The target was the bacterial molybdopterin synthase catalytic subunit: MIALTDQPINTDEVIAAVQANGAGAINVFIGTVRNKTQTKAVVRLEFEAYESMALKKMQELADQASARWPVQKVAIVHRTGVLPIGEAAVVIAVSTPHRKASFEACEFIIDTLKEIVPIWKKEIFEDGEVWVAAHP

The starting design was a 93-residue minibinder: MSAKELAEEMIRNLEKVYNSKDLAEGNFYQGRYLMVSLKFKKKLPSEEAQEVPYEIFLYLKKLEKRYRKGEGPNEEDKKTHEEVVRKLRKLVQ

Predicted starting complex, target first:
């Protein structure tokens, strides 16, 4: 399951997508959006993407993880569009025979996703100011 | 706006990112670049043409890391900047 969605991510569905009889571990990363404490409150987040390229790079990332670790299944789901503070922006699930590889592959996926997947975060503040940053 | 006009607006904002004093200024112009590039995406003739905007994405990630360290563009960044601008102009000829 490699997907972009403009709807709330169904975390249970993502976990179910990586279930395998040969897996002794599932590792899950949920990237939530926190309210940064500054002089201004963030009222909402929006995620923009080059969707076709983002899906391509997410699939390449899953393939790289599967080449380096004994991965059974990988799921990467990123939300696009409007996101309230505290909701999940990304859910990554990895199943492996043993737990160490699940931690390592999951960390590799989230760290590399931030570097190679063309998804941007827009922060909208209560005074209407907008900041854009290139990181999931 | 035409694809050529959008590309020139993208280039103007890339030049402002390159010449930014600090991270905050760089992020502001990166945001303006991105808004124009999303309109430009709709005018691309193929998925292969997305390779140029993707190279710019990687370049901007590298510049952002420089600005986070309190640094500006180095010689390699200058070469990358000139190359992505050249490619973007060629794409819309």
């Amino acid at each position: 399951m490699i997907a972009l969605t403009d709807q709330p991510i169904n975390t249970d569905e993502v976990i179910a997508a990586v279930q395998a009889n040969g897996a002794g571990a599932i590792n899950v990363f949920i990237g939530t959006v926190r309210n940064k404490t500054q002089t201004k409150a963030v009222v909402r987040l929006e995620f923009e993407a080059y969707e076709s390229m983002a899906l391509k790079k997410m699939q390449e990332l899953a393939d790289q993880a599967s080449a380096r670790w004994p991965v059974q299944k990988v799921a990467i789901v990123h939300r696009t569009g409007v996101l309230p503070i505290g909701e999940a922006a990304v859910v990554i699930a990895v199943s492996t025979p043993h737990r160490k590889a699940s931690f390592e592959a999951c960390e590799f996926i989230i760290d590399t996703l931030k570097e190679i997947v063309p998804i941007w975060k827009k922060e909208i503040f209560e005074d209407g100011e907008v900041w854009v940053a290139a990181h999931p | 706006m035409s694809a050529k006009e959008l590309a020139e607006e993208m280039i103007r904002n890339l030049e402002k990112v390159y010449n930014s004093k600090d991270l905050a200024e760089g992020n502001f112009y990166q945001g303006r670049y991105l808004m124009v590039s999303l309109k430009f995406k709709k005018k691309l003739p193929s998925e292969e043409a997305q390779e140029v905007p993707y190279e710019i994405f990687l370049y901007l990630k590298k510049l952002e890391k420089r600005y986070r360290k309190g640094e500006g563009p180095n010689e390699e960044d200058k070469k990358t900047h000139e190359e992505v601008v050249r490619k973007l102009r060629k794409l819309v000829q």

The site combined a hydrophobic surface, including target Y50, M53, I116, V117, P118, W120 and A134, with charged groups such as target E48, K56 and E115. From binder helix 2, L34 lay against target W120 and L38 against target E48 and Y50. Helix 3 set Y54 and F57 on the hydrophobic surface, while its E51 and K65 formed salt bridges with target K56 and E115, respectively.

All structures and effects described here were obtained by computation, not by experiment. Each step was made from, and compared with, the best design up to that point, called the reference. Residues belong to the binder unless marked as the target's.

## Step 1: E51→M

E51→M was evaluated for its predicted effect on binding, and the call was neutral. The glutamate's salt bridge with target K56 gave way to methionine packing against target M53. A nonpolar contact apparently made up for the charge pair, and the starting design remained the reference.

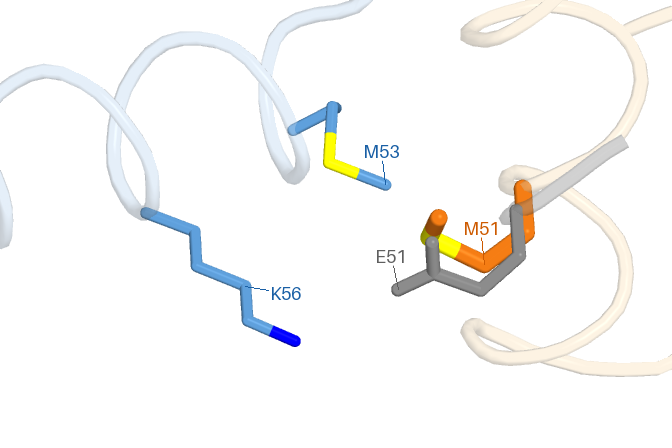
E51→M is shown beside target M53 and K56, with the old side chain in gray, the new one in orange and target residues in blue. Only one of the repeated predictions is pictured each time, with dashes for its possible hydrogen bonds; the text goes by what most predictions agree on, which may be fewer bonds.

## Step 2: E51→F, L58→K, E64→V

The verdict on E51→F, L58→K and E64→V was greatly reduced predicted binding. F51 gave up the bridge to target K56 and only grazed target M53. Positions 58 and 64 lost their light contacts with target E115 and A134, respectively, and K61 also came away from target A134. This step alone could not assign the loss to any one mutation.

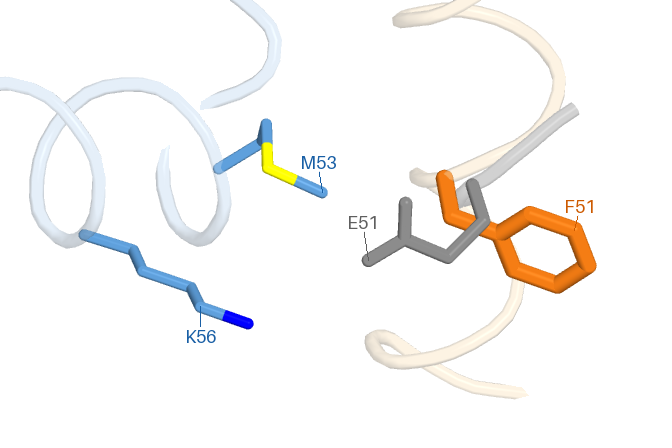
E51→F is shown with target M53 and K56.

## Step 3: E51→F, E64→G

Under E51→F and E64→G, modelled affinity held steady. This time F51 rested on target M53 in place of the salt bridge, G64 lost a marginal contact with target A134, and E47 gained packing against target S52. Phenylalanine at 51 could therefore be accommodated and was unlikely to explain step 2 by itself.

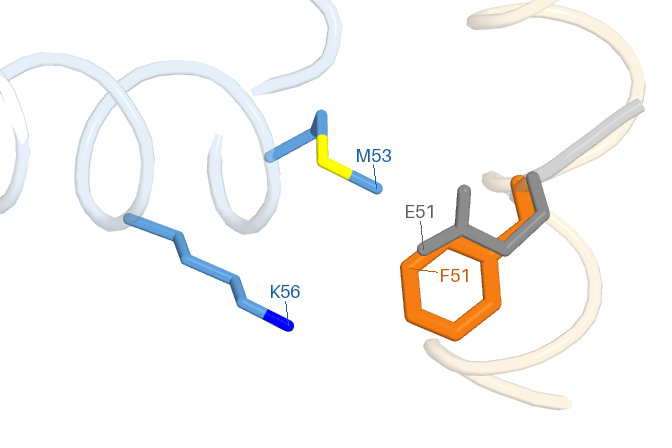
The E51→F mutation of this variant appears beside target M53 and K56.

## Step 4: F57→R, K65→N

Predicted binding after F57→R and K65→N was much weaker, and the binder could not be placed reliably. F57 had covered target I116, V117, P118, W120 and A134, while K65 had paired with target E115. A charged arginine probably suited that nonpolar patch poorly, although the two mutations were not separated.

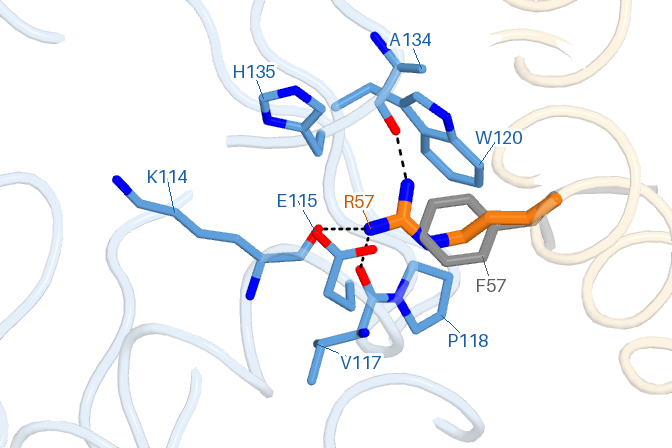
F57→R is shown with target K114, E115, V117, P118, W120, A134 and H135.

## Step 5: L34→F, F57→A

L34→F with F57→A was evaluated, and the computed effect on binding was unfavorable. A57 kept none of the ring's contacts. F34 stayed on target W120 and extended to target A134, and L38 also reached target W120. The extra packing from helix 2 seemingly could not replace the ring on helix 3.

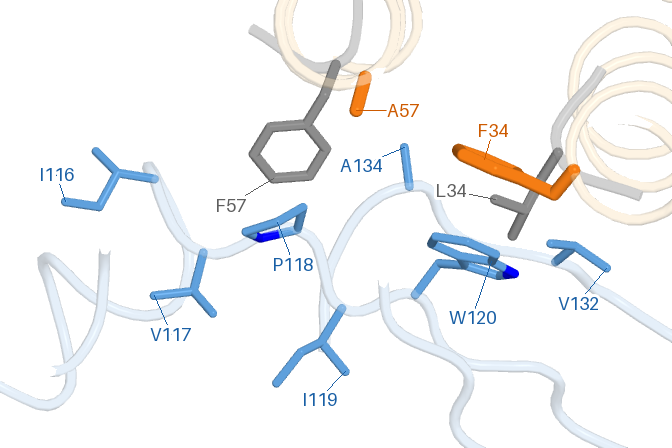
F57→A and L34→F are shown with target I116, V117, P118, I119, W120, V132 and A134.

## Step 6: E64→V

The verdict on E64→V was unchanged predicted binding. The glutamate had only brushed target A134, the valine made no lasting contact, and L38 picked up target W120. With E51→F and E64→V each tolerated in another variant, L58→K became the likeliest cause of the loss in step 2, though it was never tested alone.

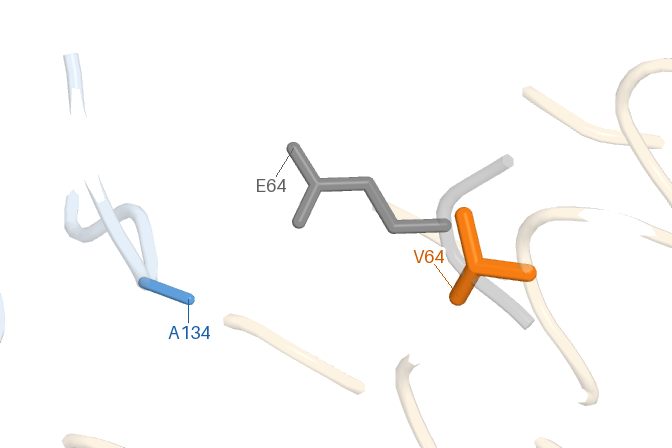
E64→V is shown next to target A134.

## Step 7: L38→M

Under L38→M, predicted affinity went up. Leucine had lain against target E48 and Y50, whereas methionine contacted target E48 and W120, perhaps because its longer, flexible chain reached the indole more easily. Elsewhere, L44 settled on target Y50 and E47 on target S52, while K61 lost its packing with target A134. This variant became the reference.

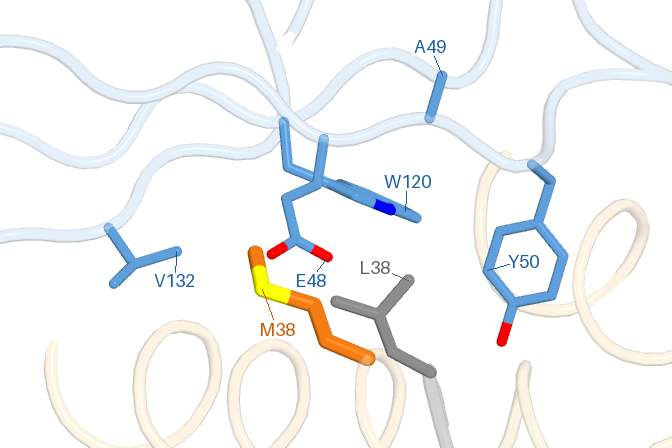
L38→M is shown with target E48, A49, Y50, W120 and V132.

## Step 8: L44→V, E47→H, F57→T

Binding after L44→V, E47→H and F57→T was predicted to be much weaker, with no dependable model of the complex. In the reference, L44 met target Y50, E47 hydrogen-bonded to target S52, and F57 spanned target E115 through P118 and A134. Exchanging that ring for a small polar side chain was a plausible cause, but any of the mutations could have contributed.

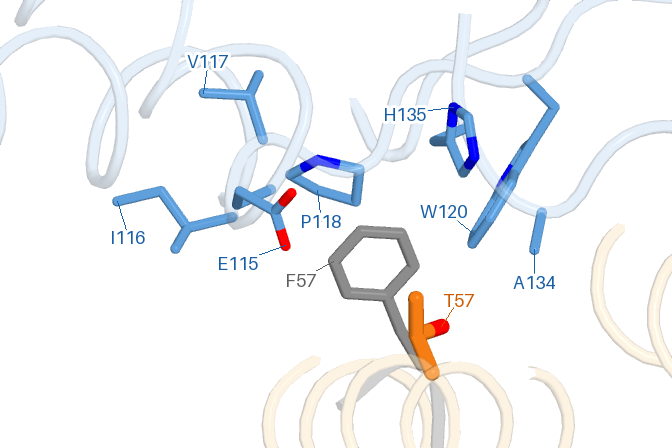
F57→T is shown with target E115, I116, V117, P118, W120, A134 and H135.

## Step 9: S20→A

S20→A was assessed for its effect on binding, and the prediction was neutral. Neither side chain at this loop position engaged the target. S37 lost a hydrogen bond to target Y50 at no evident cost, and the step 7 design remained the reference.

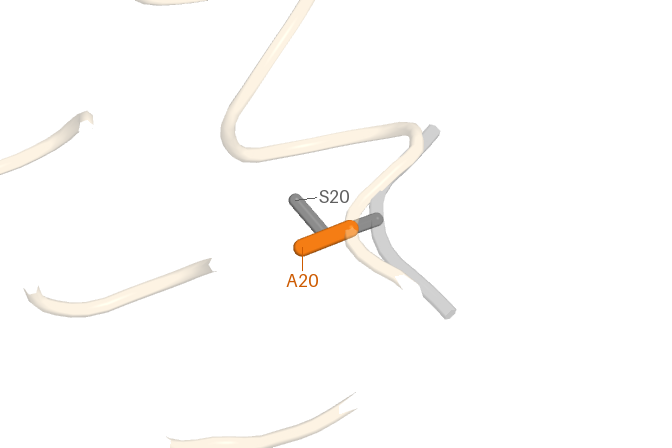
S20→A is shown alone, with no target residue near enough to draw.

## Step 10: K41→L, K61→A

The verdict on K41→L and K61→A was improved predicted binding. K41, on helix 2, had touched target Y50, hydrogen-bonded to the backbone of target A49 and paired with target E51. Leucine dropped the polar interactions and lay against target Y50 and M53, a plausible match for a nonpolar side chain. On helix 3, position 61 went from packing against target E115 to skimming target A134.

The binder also shifted. N27 reached target W131, and Q30 met target W120 and hydrogen-bonded to the backbone of target V132. Meanwhile, S37 lost its backbone hydrogen bond with target Y50, and M38 left target E48 and W120. The gain could not be credited to either mutation alone, and both entered the new reference.

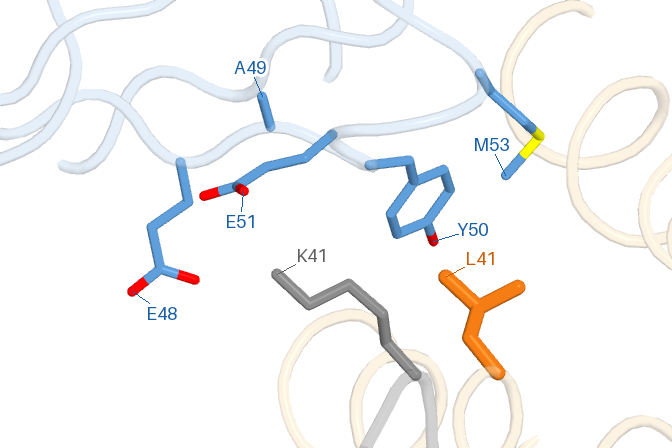
K41→L is shown with target E48, A49, Y50, E51 and M53.

## Step 11: F57→Q, L60→H, K65→G

Under F57→Q, L60→H and K65→G, computed affinity fell sharply. Q57 retained target W120 but lost target V117, P118 and A134. H60 lost the leucine's contact with target W120, and G65 could not pair with target E115. The binder moved, undoing the contacts recently gained by N27 and Q30. Stripping hydrophobic side chains from helix 3 may thus have loosened helix 2 as well.

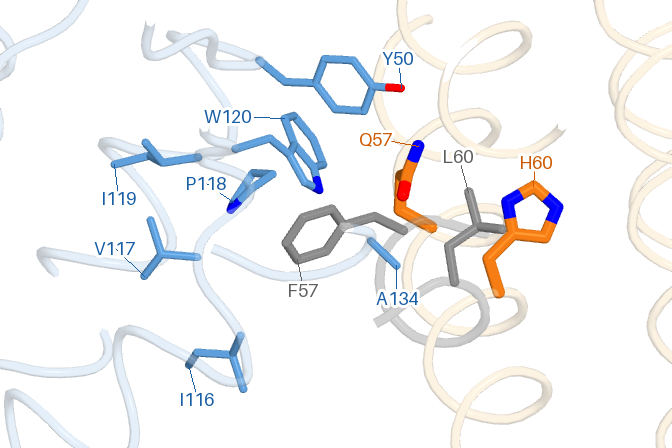
F57→Q and L60→H are shown with target Y50, I116, V117, P118, I119, W120 and A134.

## Step 12: K65→R

Predicted binding after K65→R was about the same. Arginine kept the charge but not the salt bridge with target E115. On helix 2, Q30 moved from target W120 to target A134, Y33 left target W120, and M38 exchanged target Y50 for target E48 and W120. The bridge presumably mattered little or was offset by this repacking, and the reference kept its lysine.

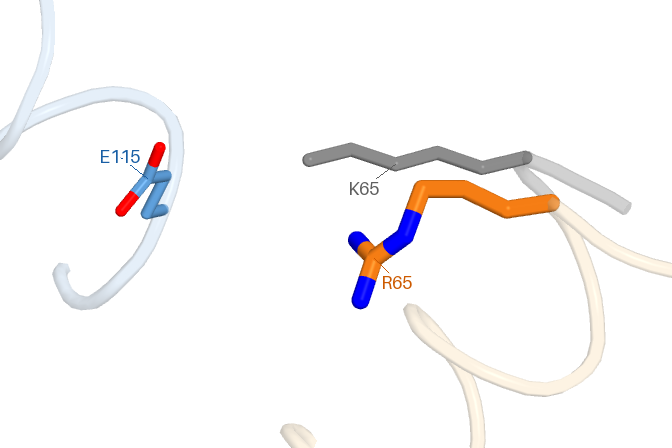
K65→R is shown beside target E115.

## Step 13: L60→E

L60→E was evaluated for its predicted effect on binding, and the call was strongly unfavorable. Leucine had rested against target W120, and the glutamate variant yielded no trustworthy bound structure. The likely problem was a negative charge where a hydrocarbon had covered the indole.

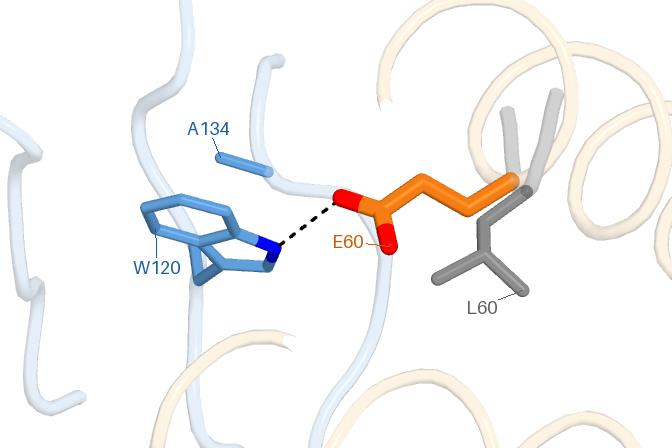
L60→E is shown with target W120 and A134.

## Step 14: Y54→P

The verdict on Y54→P was greatly reduced modelled binding, with the binder's placement left uncertain. Tyrosine had contacted target M53, K57, I116 and P118 and hydrogen-bonded to the backbone of target I116. Proline offered neither the aromatic ring nor the hydroxyl, and may also have distorted helix 3.

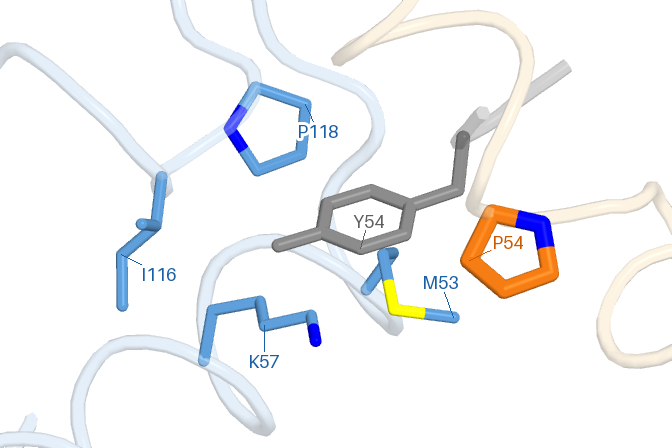
Y54→P is shown with target M53, K57, I116 and P118.

## Step 15: I11→V, Q30→L, M38→L

Under I11→V, Q30→L and M38→L, expected affinity rose. Position 11, on helix 1, had no stable target contact before or after. L30 packed against target V132, giving up the glutamine's hydrogen bond to that residue and its contact with target W120. M38 had been touching only target Y50, whereas the restored leucine met target E48, Y50 and W120.

N27 took over hydrogen bonding to the backbone of target V132, E51 regained target K56, and P53 regained target Y50. Y33 left target W120, and L41 and Q50 left target M53. All three mutations passed into the reference. Methionine had been preferred in step 7, so the best residue at 38 may have depended on its surroundings, or the gain may have come from the other mutations.

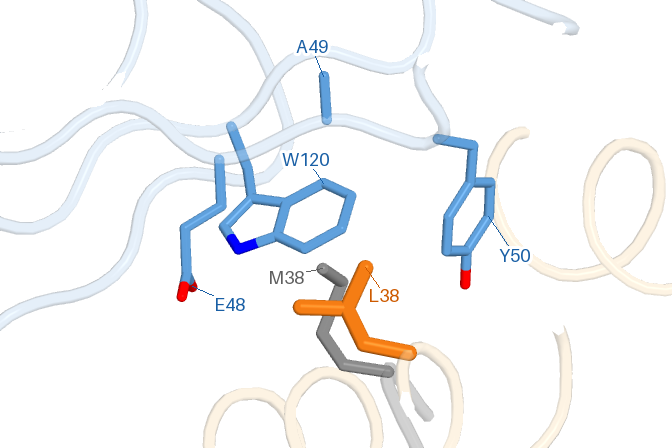
M38→L is shown with target E48, A49, Y50 and W120.

## Step 16: N27→Q, Q50→E

Computed binding after N27→Q and Q50→E was much weaker. Q27 still lay against target W131 and V132 but lost the hydrogen bond to the latter's backbone, and L23 came off target W131. E50 turned faint contacts into a hydrogen bond with target S52 and packing against target M53. The longer amide at 27 may have been out of register, but the contacts did not fully explain so large a drop.

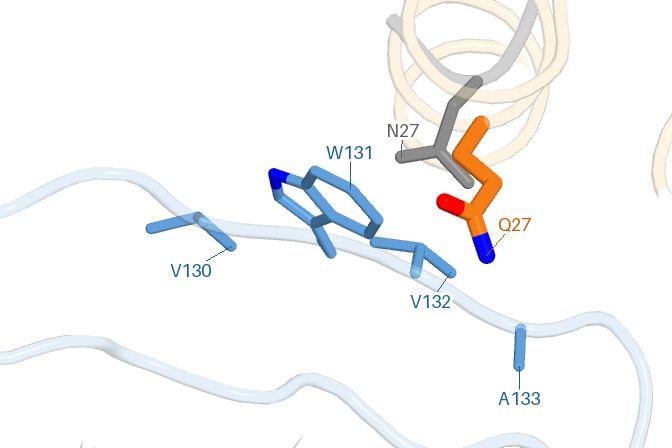
N27→Q is shown with target V130, W131, V132 and A133.

## Step 17: Y54→W

Y54→W was assessed, and its predicted effect on binding was strongly unfavorable. No reliable complex emerged. Although aromatic, tryptophan was probably too bulky for the space among target M53, K57, I116 and P118, or unable to reproduce the tyrosine's hydrogen bond to the target backbone.

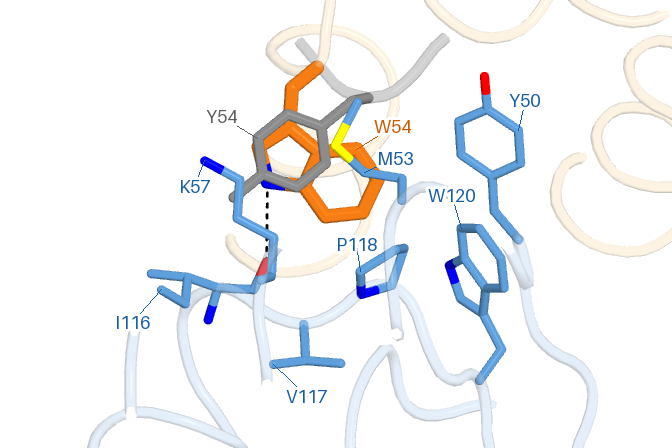
Y54→W is shown with target Y50, M53, K57, I116, V117, P118 and W120.

## Step 18: F57→I, L58→R, R68→E

The verdict on F57→I, L58→R and R68→E was greatly reduced predicted binding, without a well-defined bound position. F57 had covered target Y50, P118, W120 and A134. L58 had lightly touched target E115 and I116, and R68 had grazed target W131, V132 and A133. Losing the ring at 57 and adding a charge at 58 both echoed earlier setbacks, but neither was isolated from the charge reversal at 68.

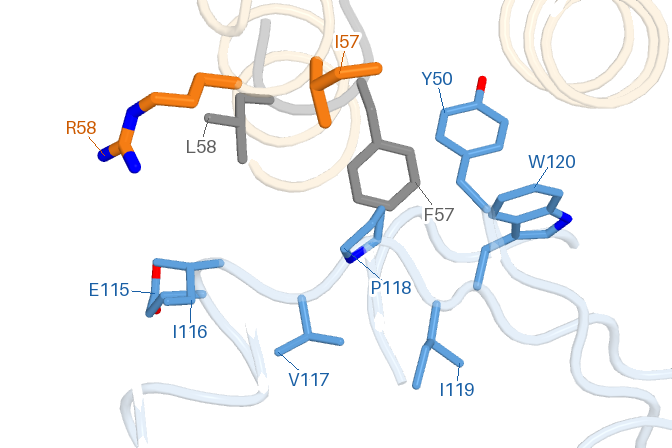
F57→I and L58→R are laid onto the earlier design's pose, with target Y50, E115, I116, V117, P118, I119 and W120.

## The resulting design

The best design overall came from step 15: MSAKELAEEMVRNLEKVYNSKDLAEGNFYLGRYLMVSLKFLKKLPSEEAQEVPYEIFLYLAKLEKRYRKGEGPNEEDKKTHEEVVRKLRKLVQ

It differed from the start by I11→V, Q30→L, K41→L and K61→A, position 38 having returned to leucine. Its predicted binding was far better than the starting design's, and its interface was modelled with confidence.

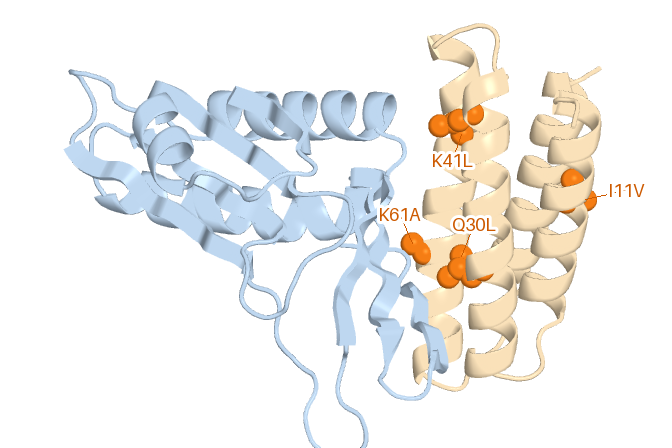
The whole final complex is shown with the target in pale blue, the binder in pale orange and the side chains that differ from the start as orange spheres.

## What the target wanted from a binder

The predictions favored two aromatic anchors on helix 3: a tyrosine at 54, packed among target M53, K57, I116 and P118 and hydrogen-bonded to the target backbone, and a phenylalanine at 57 over target Y50, P118, W120 and A134. Every variant that replaced either fared worse, although F57 was never mutated alone.

On helix 2, they favored a nonpolar stripe, with L23 on target W131, L30 on target V132, L34 on target W120, leucine or methionine at 38, and L41 on target Y50. Hydrogen bonds from N27 to the backbone of target V132 and from S37 to target Y50 accompanied that packing. The salt bridges from 51 and 65 could each be lost at little predicted cost, and position 64 was tolerant in the starting design, though E64 ultimately hydrogen-bonded to the backbone of target A134.

The predictions argued against proline or tryptophan at 54 and against glutamate in place of L60. On the weaker evidence of combined mutations, they also disfavored removing the ring at 57, placing a positive charge at 58, and pairing glutamine at 27 with glutamate at 50.